Designing a minibinder for acetyl xylan esterase 1

The target is acetyl xylan esterase 1 from Bacteroides reticulotermitis JCM 10512.

Its sequence, which may cover just one domain, is: MDGKNVIVQGGSQGGALALITAGLDQRVTACVANHPALSDMAGYKAGRAGGYPHFFRNSVDMDSPAKLKTMAYYDVVNFAKQIQADTFITWGFNDDVCPPTTSYIVYNALNCPKEALITPINEHWTSSDTEYGHLLWIKKHLK

The starting binder has 78 residues: MLFIREVDGNLQLWLYDFLTGEEIQLTDNPDPDVIFLYPQFSGDSSDIIYYALRDDDKLFKGEYRLSERKVISERELP

Predicted complex (target, then binder):
């Protein structure tokens, strides 16, 4: 190892934190996010499912121009564009909390070395296969 | 925030304190082949629950006690 490895990782809201941290702190060398929250939160305005938290799409009071602007400021997609770390995003195809489109949009926004794994049966939970995949990926991406 | 950082060739568990801006090294792992995964606070935040791959193929689940600044248990998973 080169003495430079800084690894951030998490699922759901922890996945969002990992991606945001990697976008803000260029010392991060590897980032792993499983079904990240806070991603494409305004997607419901464009006919997409939209990300967690879902109360924005279920409340007539939550889509004012000011609230939408604030939501966009915190959206993971905008931090993903800045990530330079090697990044692995995984998600379940049956996830209805952080729908697959929200993870696809984050993945597509990445400009770094990137990889994705979609688990066909998973919902908003982590299988042991996914965890093992994260471990193998981290091992291969140590600097 | 919990994260993993290499120190002198060995991966360590680390804590970032958002209130103070401090980065705190939690472990002093001497083995360059250990990989930590998914550090999380326990429900009452007294412990950190983590996984560790040791010797390239042995997966462990560990508990780190913050008040004692040490690993209090680590068990190999089947």
């Amino acid at each position: 190892m080169d003495g430079k490895n800084v690894i951030v990782q998490g699922g759901s809201q922890g996945g969002a934190l990992a991606l945001i941290t990697a976008g803000l702190d260029q010392r991060v060398t590897a980032c792993v996010a499983n079904h990240p929250a806070l991603s494409d939160m305004a997607g419901y305005k464009a006919g997409r499912a939209g990300g967690y938290p879902h109360f924005f799409r279920n409340s007539v009071d939550m889509d004012s121009p000011a609230k939408l602007k604030t939501m966009a400021y915190y959206d993971v997609v905008n931090f993903a564009k800045q990530i330079q770390a090697d990044t692995f995003i995984t998600w379940g195809f049956n996830d209805d909390v952080c729908p697959p489109t929200t993870s696809y949009i984050v993945y597509n926004a990445l400009n770094c070395p990137k990889e994705a794994l979609i688990t066909p049966i998973n919902e908003h939970w982590t299988s042991s296969d996914t965890e093992y995949g994260h471990l193998l990926w981290i091992k291969k991406h140590l600097k | 925030m919990l994260f993993i950082r290499e120190v002198d060739g060995n991966l360590q568990l680390w804590l970032y304190d958002f209130l103070t801006g401090e980065e705190i090294q939690l472990t002093d792992n001497p083995d360059p082949d250990v990989i930590f995964l998914y550090p999380q606070f326990s429900g009452d935040s007294s412990d950190i629950i983590y996984y560790a791959l040791r010797d390239d193929d042995k997966l462990f689940k560990g508990e780190y006690r913050l008040s004692e600044r040490k690993v209090i248990s680590e068990r190999e998973l089947p």

The target's site includes a strand from N5 to Q9, helical residues L17, A18 and T21, a helical face from S128 to K139, and loop residues such as M1, R27 and L142. All structures here, and all shifts in binding, come from computation and have not been checked by experiment.

Each step alters the incumbent, the best design so far, and its changes carry forward only if predicted binding improves. Names such as L135 always mean target residues, while binder residues go by position.

What follows from I to Y at position 35, where isoleucine rests against the target's L135, K139 and L142? Computed binding goes down. The variant has no reliable placement, so it is only an inference that the ring is too bulky here.

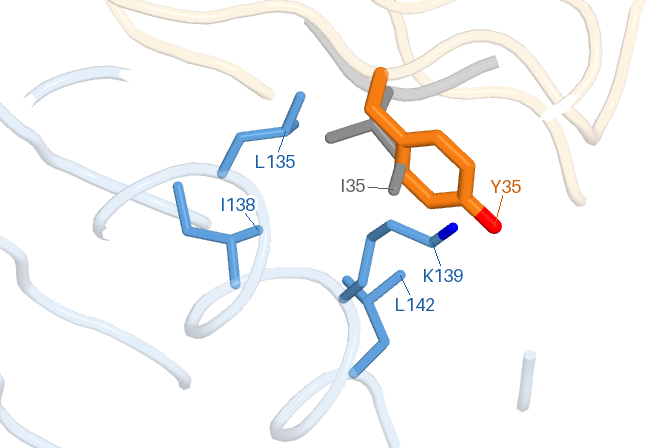
I to Y at position 35, with the old side chain gray, the new one orange, and target residues L135, I138, K139 and L142 blue. The close-ups each come from a single predicted structure, whose polar contacts are dashed; only those that persist from model to model count as bonds in the text.

The glutamate at position 6 touches M1, G3 and N5, hydrogen bonds to G3, K4 and N5, and pairs its backbone with that of N5. What does E to P do there? It is expected to hurt badly, and no dependable complex emerges. Proline lacks an amide hydrogen and fits strands poorly, which probably disrupts the pairing.

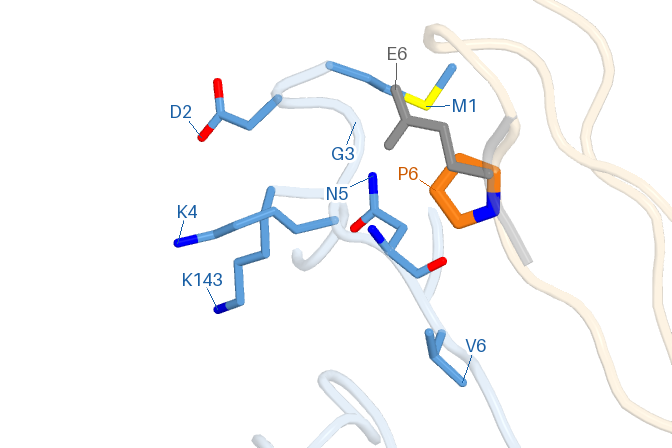
E to P at position 6, overlaid on the earlier pose near G3, K4 and N5.

How about Y to A at position 51, whose tyrosine only grazes E131? Computed binding falls sharply, and the placement becomes uncertain. So faint a contact cannot explain this, though the ring may support the binder's own fold.

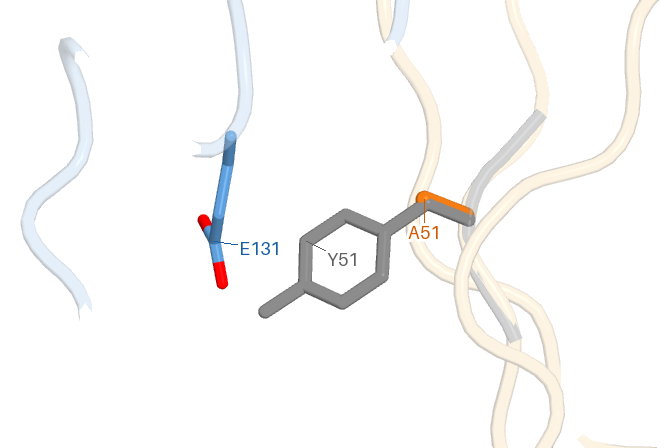
Y to A at position 51, beside E131.

Arginine at position 5 lies near the like-charged R27, and isoleucine at 35 meets L135, K139 and L142. What comes of R to K at position 5 with I to V at position 35? Predicted binding holds level, so the incumbent stays. Lysine touches V6 but remains near R27, while valine meets L135, I138 and K139. Both changes conserve the chemistry, which may be why little shifts.

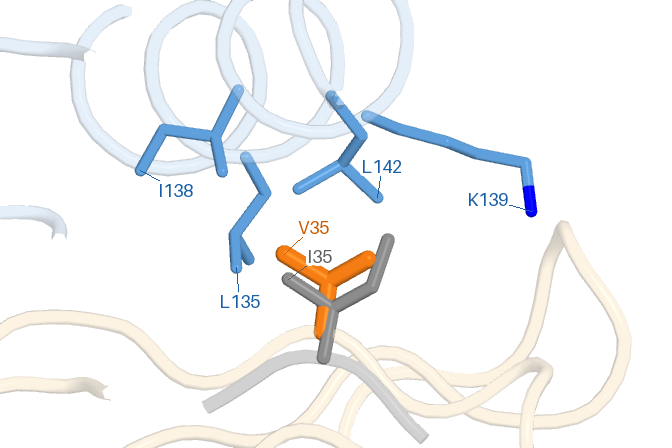
I to V at position 35, near L135, I138, K139 and L142.

What if R to H at position 5, near R27, accompanies E to Y at position 6, which hydrogen bonds to G3, K4 and N5? The pair is predicted to diminish binding greatly and yields no trustworthy pose. Lost polar contacts at position 6 could be responsible, but the effects cannot be separated.

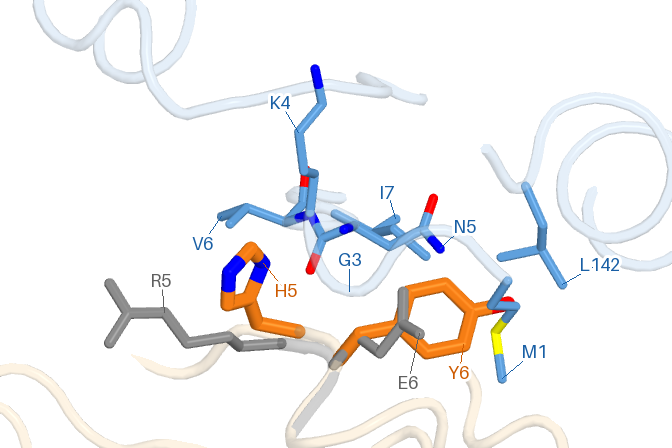
R to H at position 5 and E to Y at position 6, overlaid on the earlier pose near N5, V6 and I7.

How does E to T at position 6, replacing that same glutamate, fare with Y to S at position 38, whose tyrosine touches E131 and hydrogen bonds to H134? Computed binding goes up, and this becomes the incumbent. Threonine keeps the backbone pairing and a further hydrogen bond with N5, while serine bonds to Q9. The salt bridge to K139 passes from binder position 56 to 57. Threonine's preference for strands and serine's new partner could each contribute.

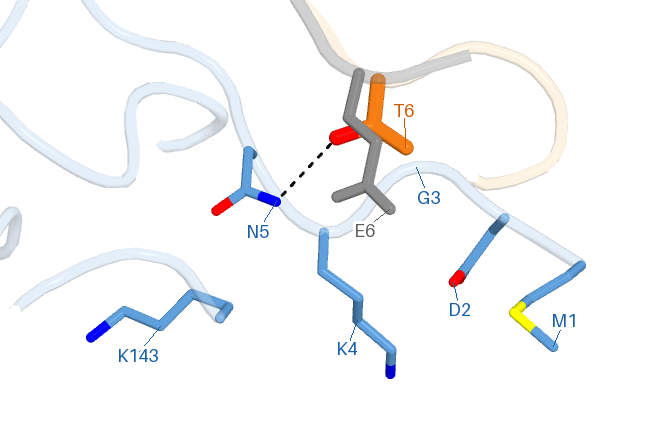
E to T at position 6, near G3, K4 and N5.

Leucine at position 37 now contacts L135 and I138, and tyrosine at 51 brushes E131 and L135. What do L to A at position 37 and Y to F at position 51 do together? Computed binding hardly moves, and neither is kept. Alanine retains L135, while phenylalanine makes no lasting contact. A salt bridge from position 61 to E131 appears as the one to K139 goes, perhaps an even trade.

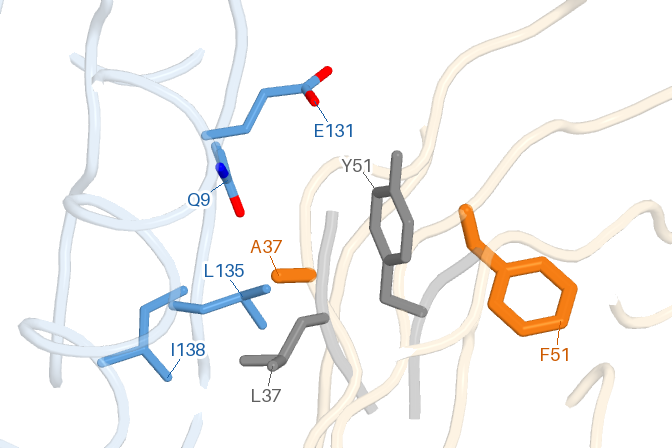
L to A at position 37 and Y to F at position 51, with Q9, E131, L135 and I138.

What about L to I at position 2, which has no stable target contact, plus I to Y at position 35, currently against K139 and L142? This is expected to hurt. Position 2 stays unengaged and tyrosine adds M1, but positions 57 and 59 lose K139 and L135, respectively. Given its earlier result alone, tyrosine is the likelier cause.

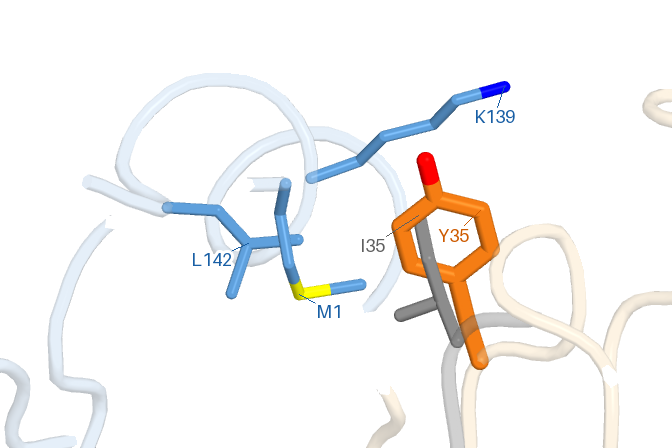
I to Y at position 35, near M1, K139 and L142.

Taken alone, what does Y to F at position 51 do, given tyrosine's light touch on E131 and L135? Predicted binding is essentially unchanged, and tyrosine stays. Phenylalanine has no persistent target contact, yet avoids the penalty seen with alanine, suggesting that the ring matters more than the hydroxyl in this incumbent.

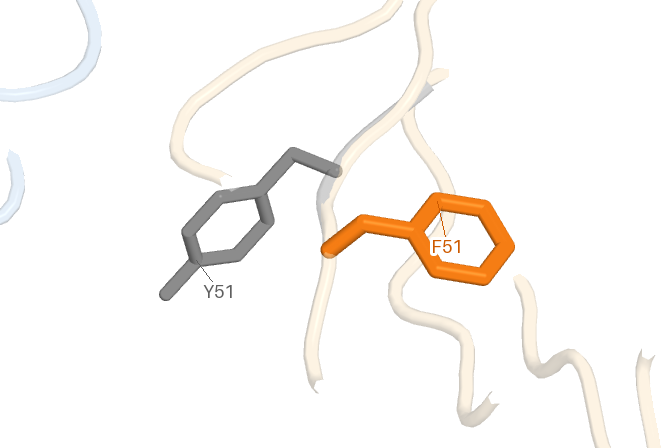
Y to F at position 51, with the old binder overlaid on the new pose and no target residue close enough to draw.

Methionine at position 1 nestles against V8, L17 and T21, and threonine at 6 hydrogen bonds to N5. What happens with M to T at position 1 and T to L at position 6? Computed binding drops steeply, leaving no reliable pose. Threonine may be too short to replace methionine, and leucine's side chain cannot hydrogen bond, so either could be at fault.

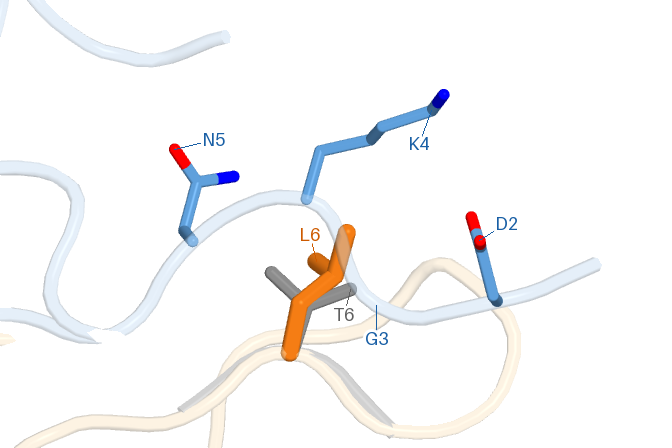
T to L at position 6, overlaid on the earlier pose near G3, K4 and N5.

What results from F to W at position 3, which skims V6, I7 and V8, with L to E at position 37, which contacts L135 and I138? The step is predicted to diminish binding. Tryptophan lies against V6, V8, T21 and V28. Glutamate touches H134 and L135 and bonds to Q9, while serine at 38 loses a bond to Q9. Glutamate also sits near E131, and that repulsion may outweigh the added contacts.

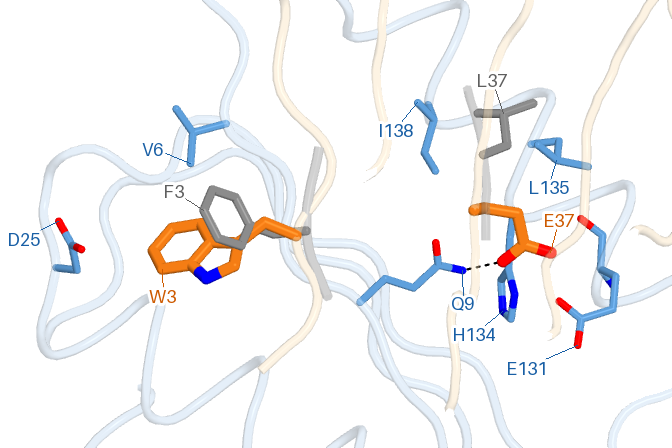
F to W at position 3 and L to E at position 37, with V6, Q9, E131 and L135.

And L to A at position 37 by itself, replacing the leucine against L135 and I138? It is predicted to boost binding greatly, giving a new incumbent. Alanine keeps L135, isoleucine at 35 gains L135 and I138 while leaving L142, and serine at 38 bonds to E131. Position 5 is also no longer close to R27. A smaller side chain plausibly lets its neighbors settle against the helix. The same change brought no gain alongside phenylalanine at 51, so its benefit appears to depend on that tyrosine.

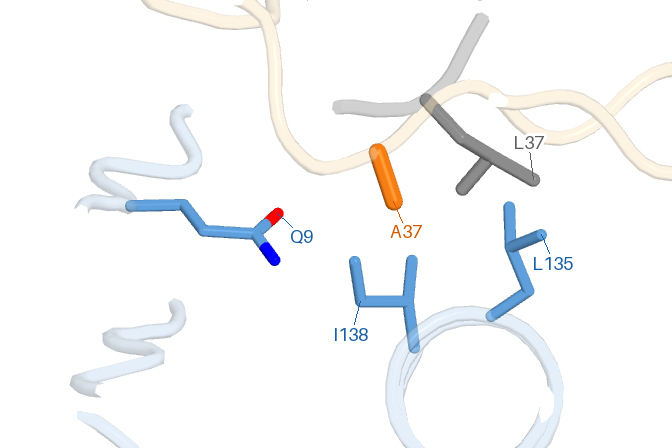
L to A at position 37, near Q9, L135 and I138.

What does M to Y at position 1 do where methionine spans V8, L17 and T21? Computed binding goes far down. Tyrosine keeps only V8, suggesting that a rigid ring cannot follow the flexible methionine to the helical residues.

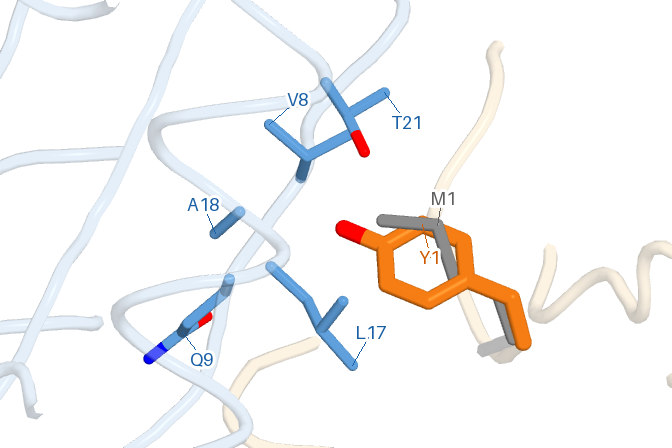
M to Y at position 1, with V8, L17 and T21.

Alanine at position 52 scarcely reaches L135. How does A to Y fare there? The change is expected to hurt. Tyrosine touches L135 just as faintly, so the contacts leave this result unexplained.

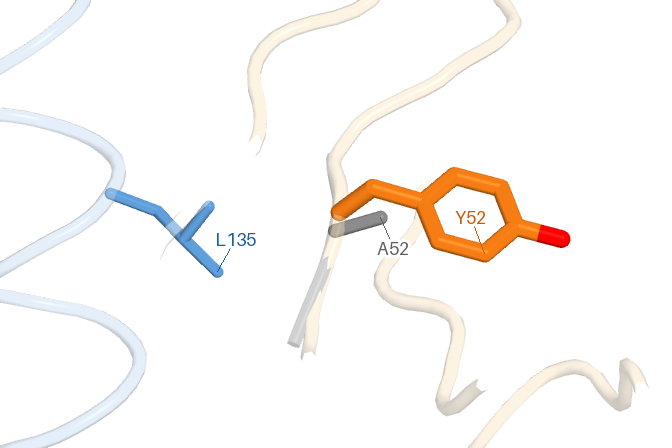
A to Y at position 52, beside L135.

What is the effect of F to N at position 36, which grazes L135 and I138? Predicted binding stays about level, and the incumbent stands. Asparagine makes no lasting contact. Position 35 loses L135 and I138, but positions 51 and 53 pick up L135 and L136, respectively, which may compensate.

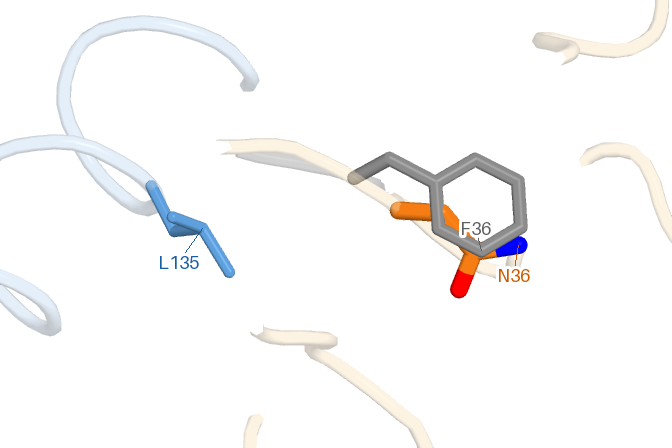
F to N at position 36, beside L135.

Leucine at position 11 touches the target's M1 and L142, and leucine at 53 touches Y132 and L135. What follows from L to Y at position 11 with L to M at position 53? Together they are predicted to diminish binding severely. Tyrosine trades M1 for I7, methionine adds L136, and threonine at 6 loses a hydrogen bond to N5. The ring may crowd the paired strands, though neither change is tested alone.

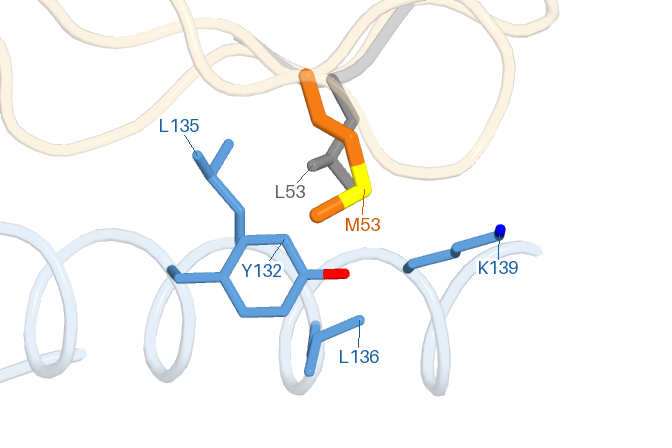
L to M at position 53, near Y132, L135, L136 and K139.

Isoleucine at position 4 lies against I7 and pairs with its backbone, while proline at 32 brushes the target's M1. What of I to R at position 4 with P to I at position 32? Computed binding plunges, and no credible placement is found. Putting a charge against the nonpolar I7 is a plausible cause, although losing the loop proline may matter too.

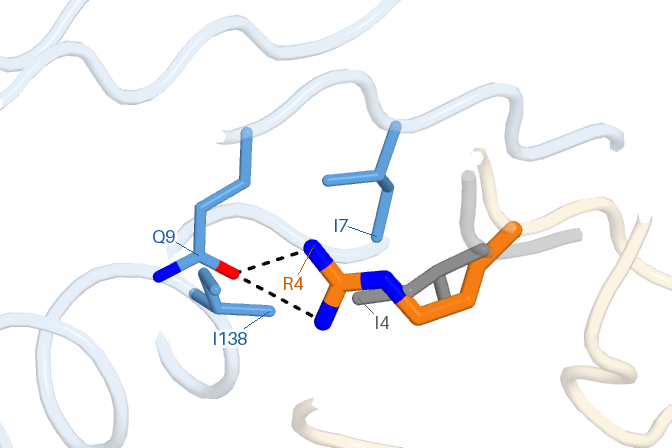
I to R at position 4, near I7, Q9 and I138.

How does T to Y at position 6, which bonds to N5, combine with F to W at position 36, which skims L135 and I138? The pair is expected to hurt considerably. Tryptophan stays peripheral. Tyrosine touches G3 and N5 and keeps the backbone pairing, but loses threonine's other hydrogen bonds to N5, which may be the main cost.

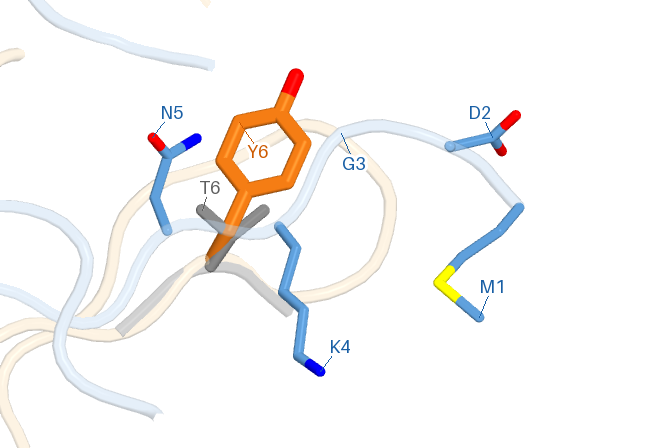
T to Y at position 6, near M1, G3 and N5.

Isoleucine at position 35 contacts L135, I138 and K139, and tyrosine at 51 rests on E131. What happens with I to Q at position 35 and Y to H at position 51? Computed binding goes down a long way. Glutamine touches K139 and bonds to the backbone of L135 but gives up I138, while histidine shifts to L135. Positions 53 and 57 lose Y132. Poorer nonpolar packing on the helix is a likely reason, with the blame unresolved between the changes.

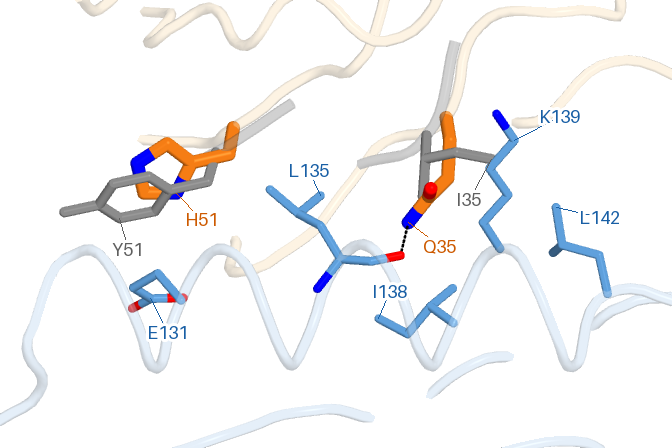
I to Q at position 35 and Y to H at position 51, with E131, L135, I138 and K139.

The best design overall carries E to T at position 6, L to A at position 37 and Y to S at position 38. It is predicted to bind far better than the start, with a confidently modelled interface.

Its sequence is: MLFIRTVDGNLQLWLYDFLTGEEIQLTDNPDPDVIFASPQFSGDSSDIIYYALRDDDKLFKGEYRLSERKVISERELP

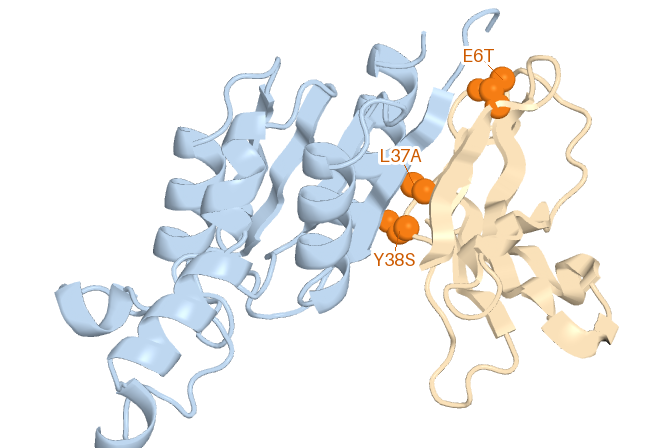
The final complex, with the target pale blue, the binder pale orange, and side chains that differ from the start as orange spheres.

Along the target's strand, the predictions favor a binder strand that pairs with N5 and I7. It carries a flexible methionine at position 1 for V8, L17 and T21, a nonpolar isoleucine at 4 for I7, and a hydrogen-bonding side chain such as threonine at 6. Against the helical face, they favor a branched aliphatic residue at 35, a small alanine at 37 together with tyrosine at 51, and serine at 38 to bond with Q9, E131 and H134. Leucines at 11, 53 and 59 and an aspartate at 57, facing K139, complete the modelled interface.

The predictions argue against proline at 6, tyrosine at 1, 35 or 52, and alanine at 51. Less directly, since these came in pairs, they also disfavor tyrosine or leucine at 6, arginine at 4, glutamine at 35, and a negative charge at 37 near E131.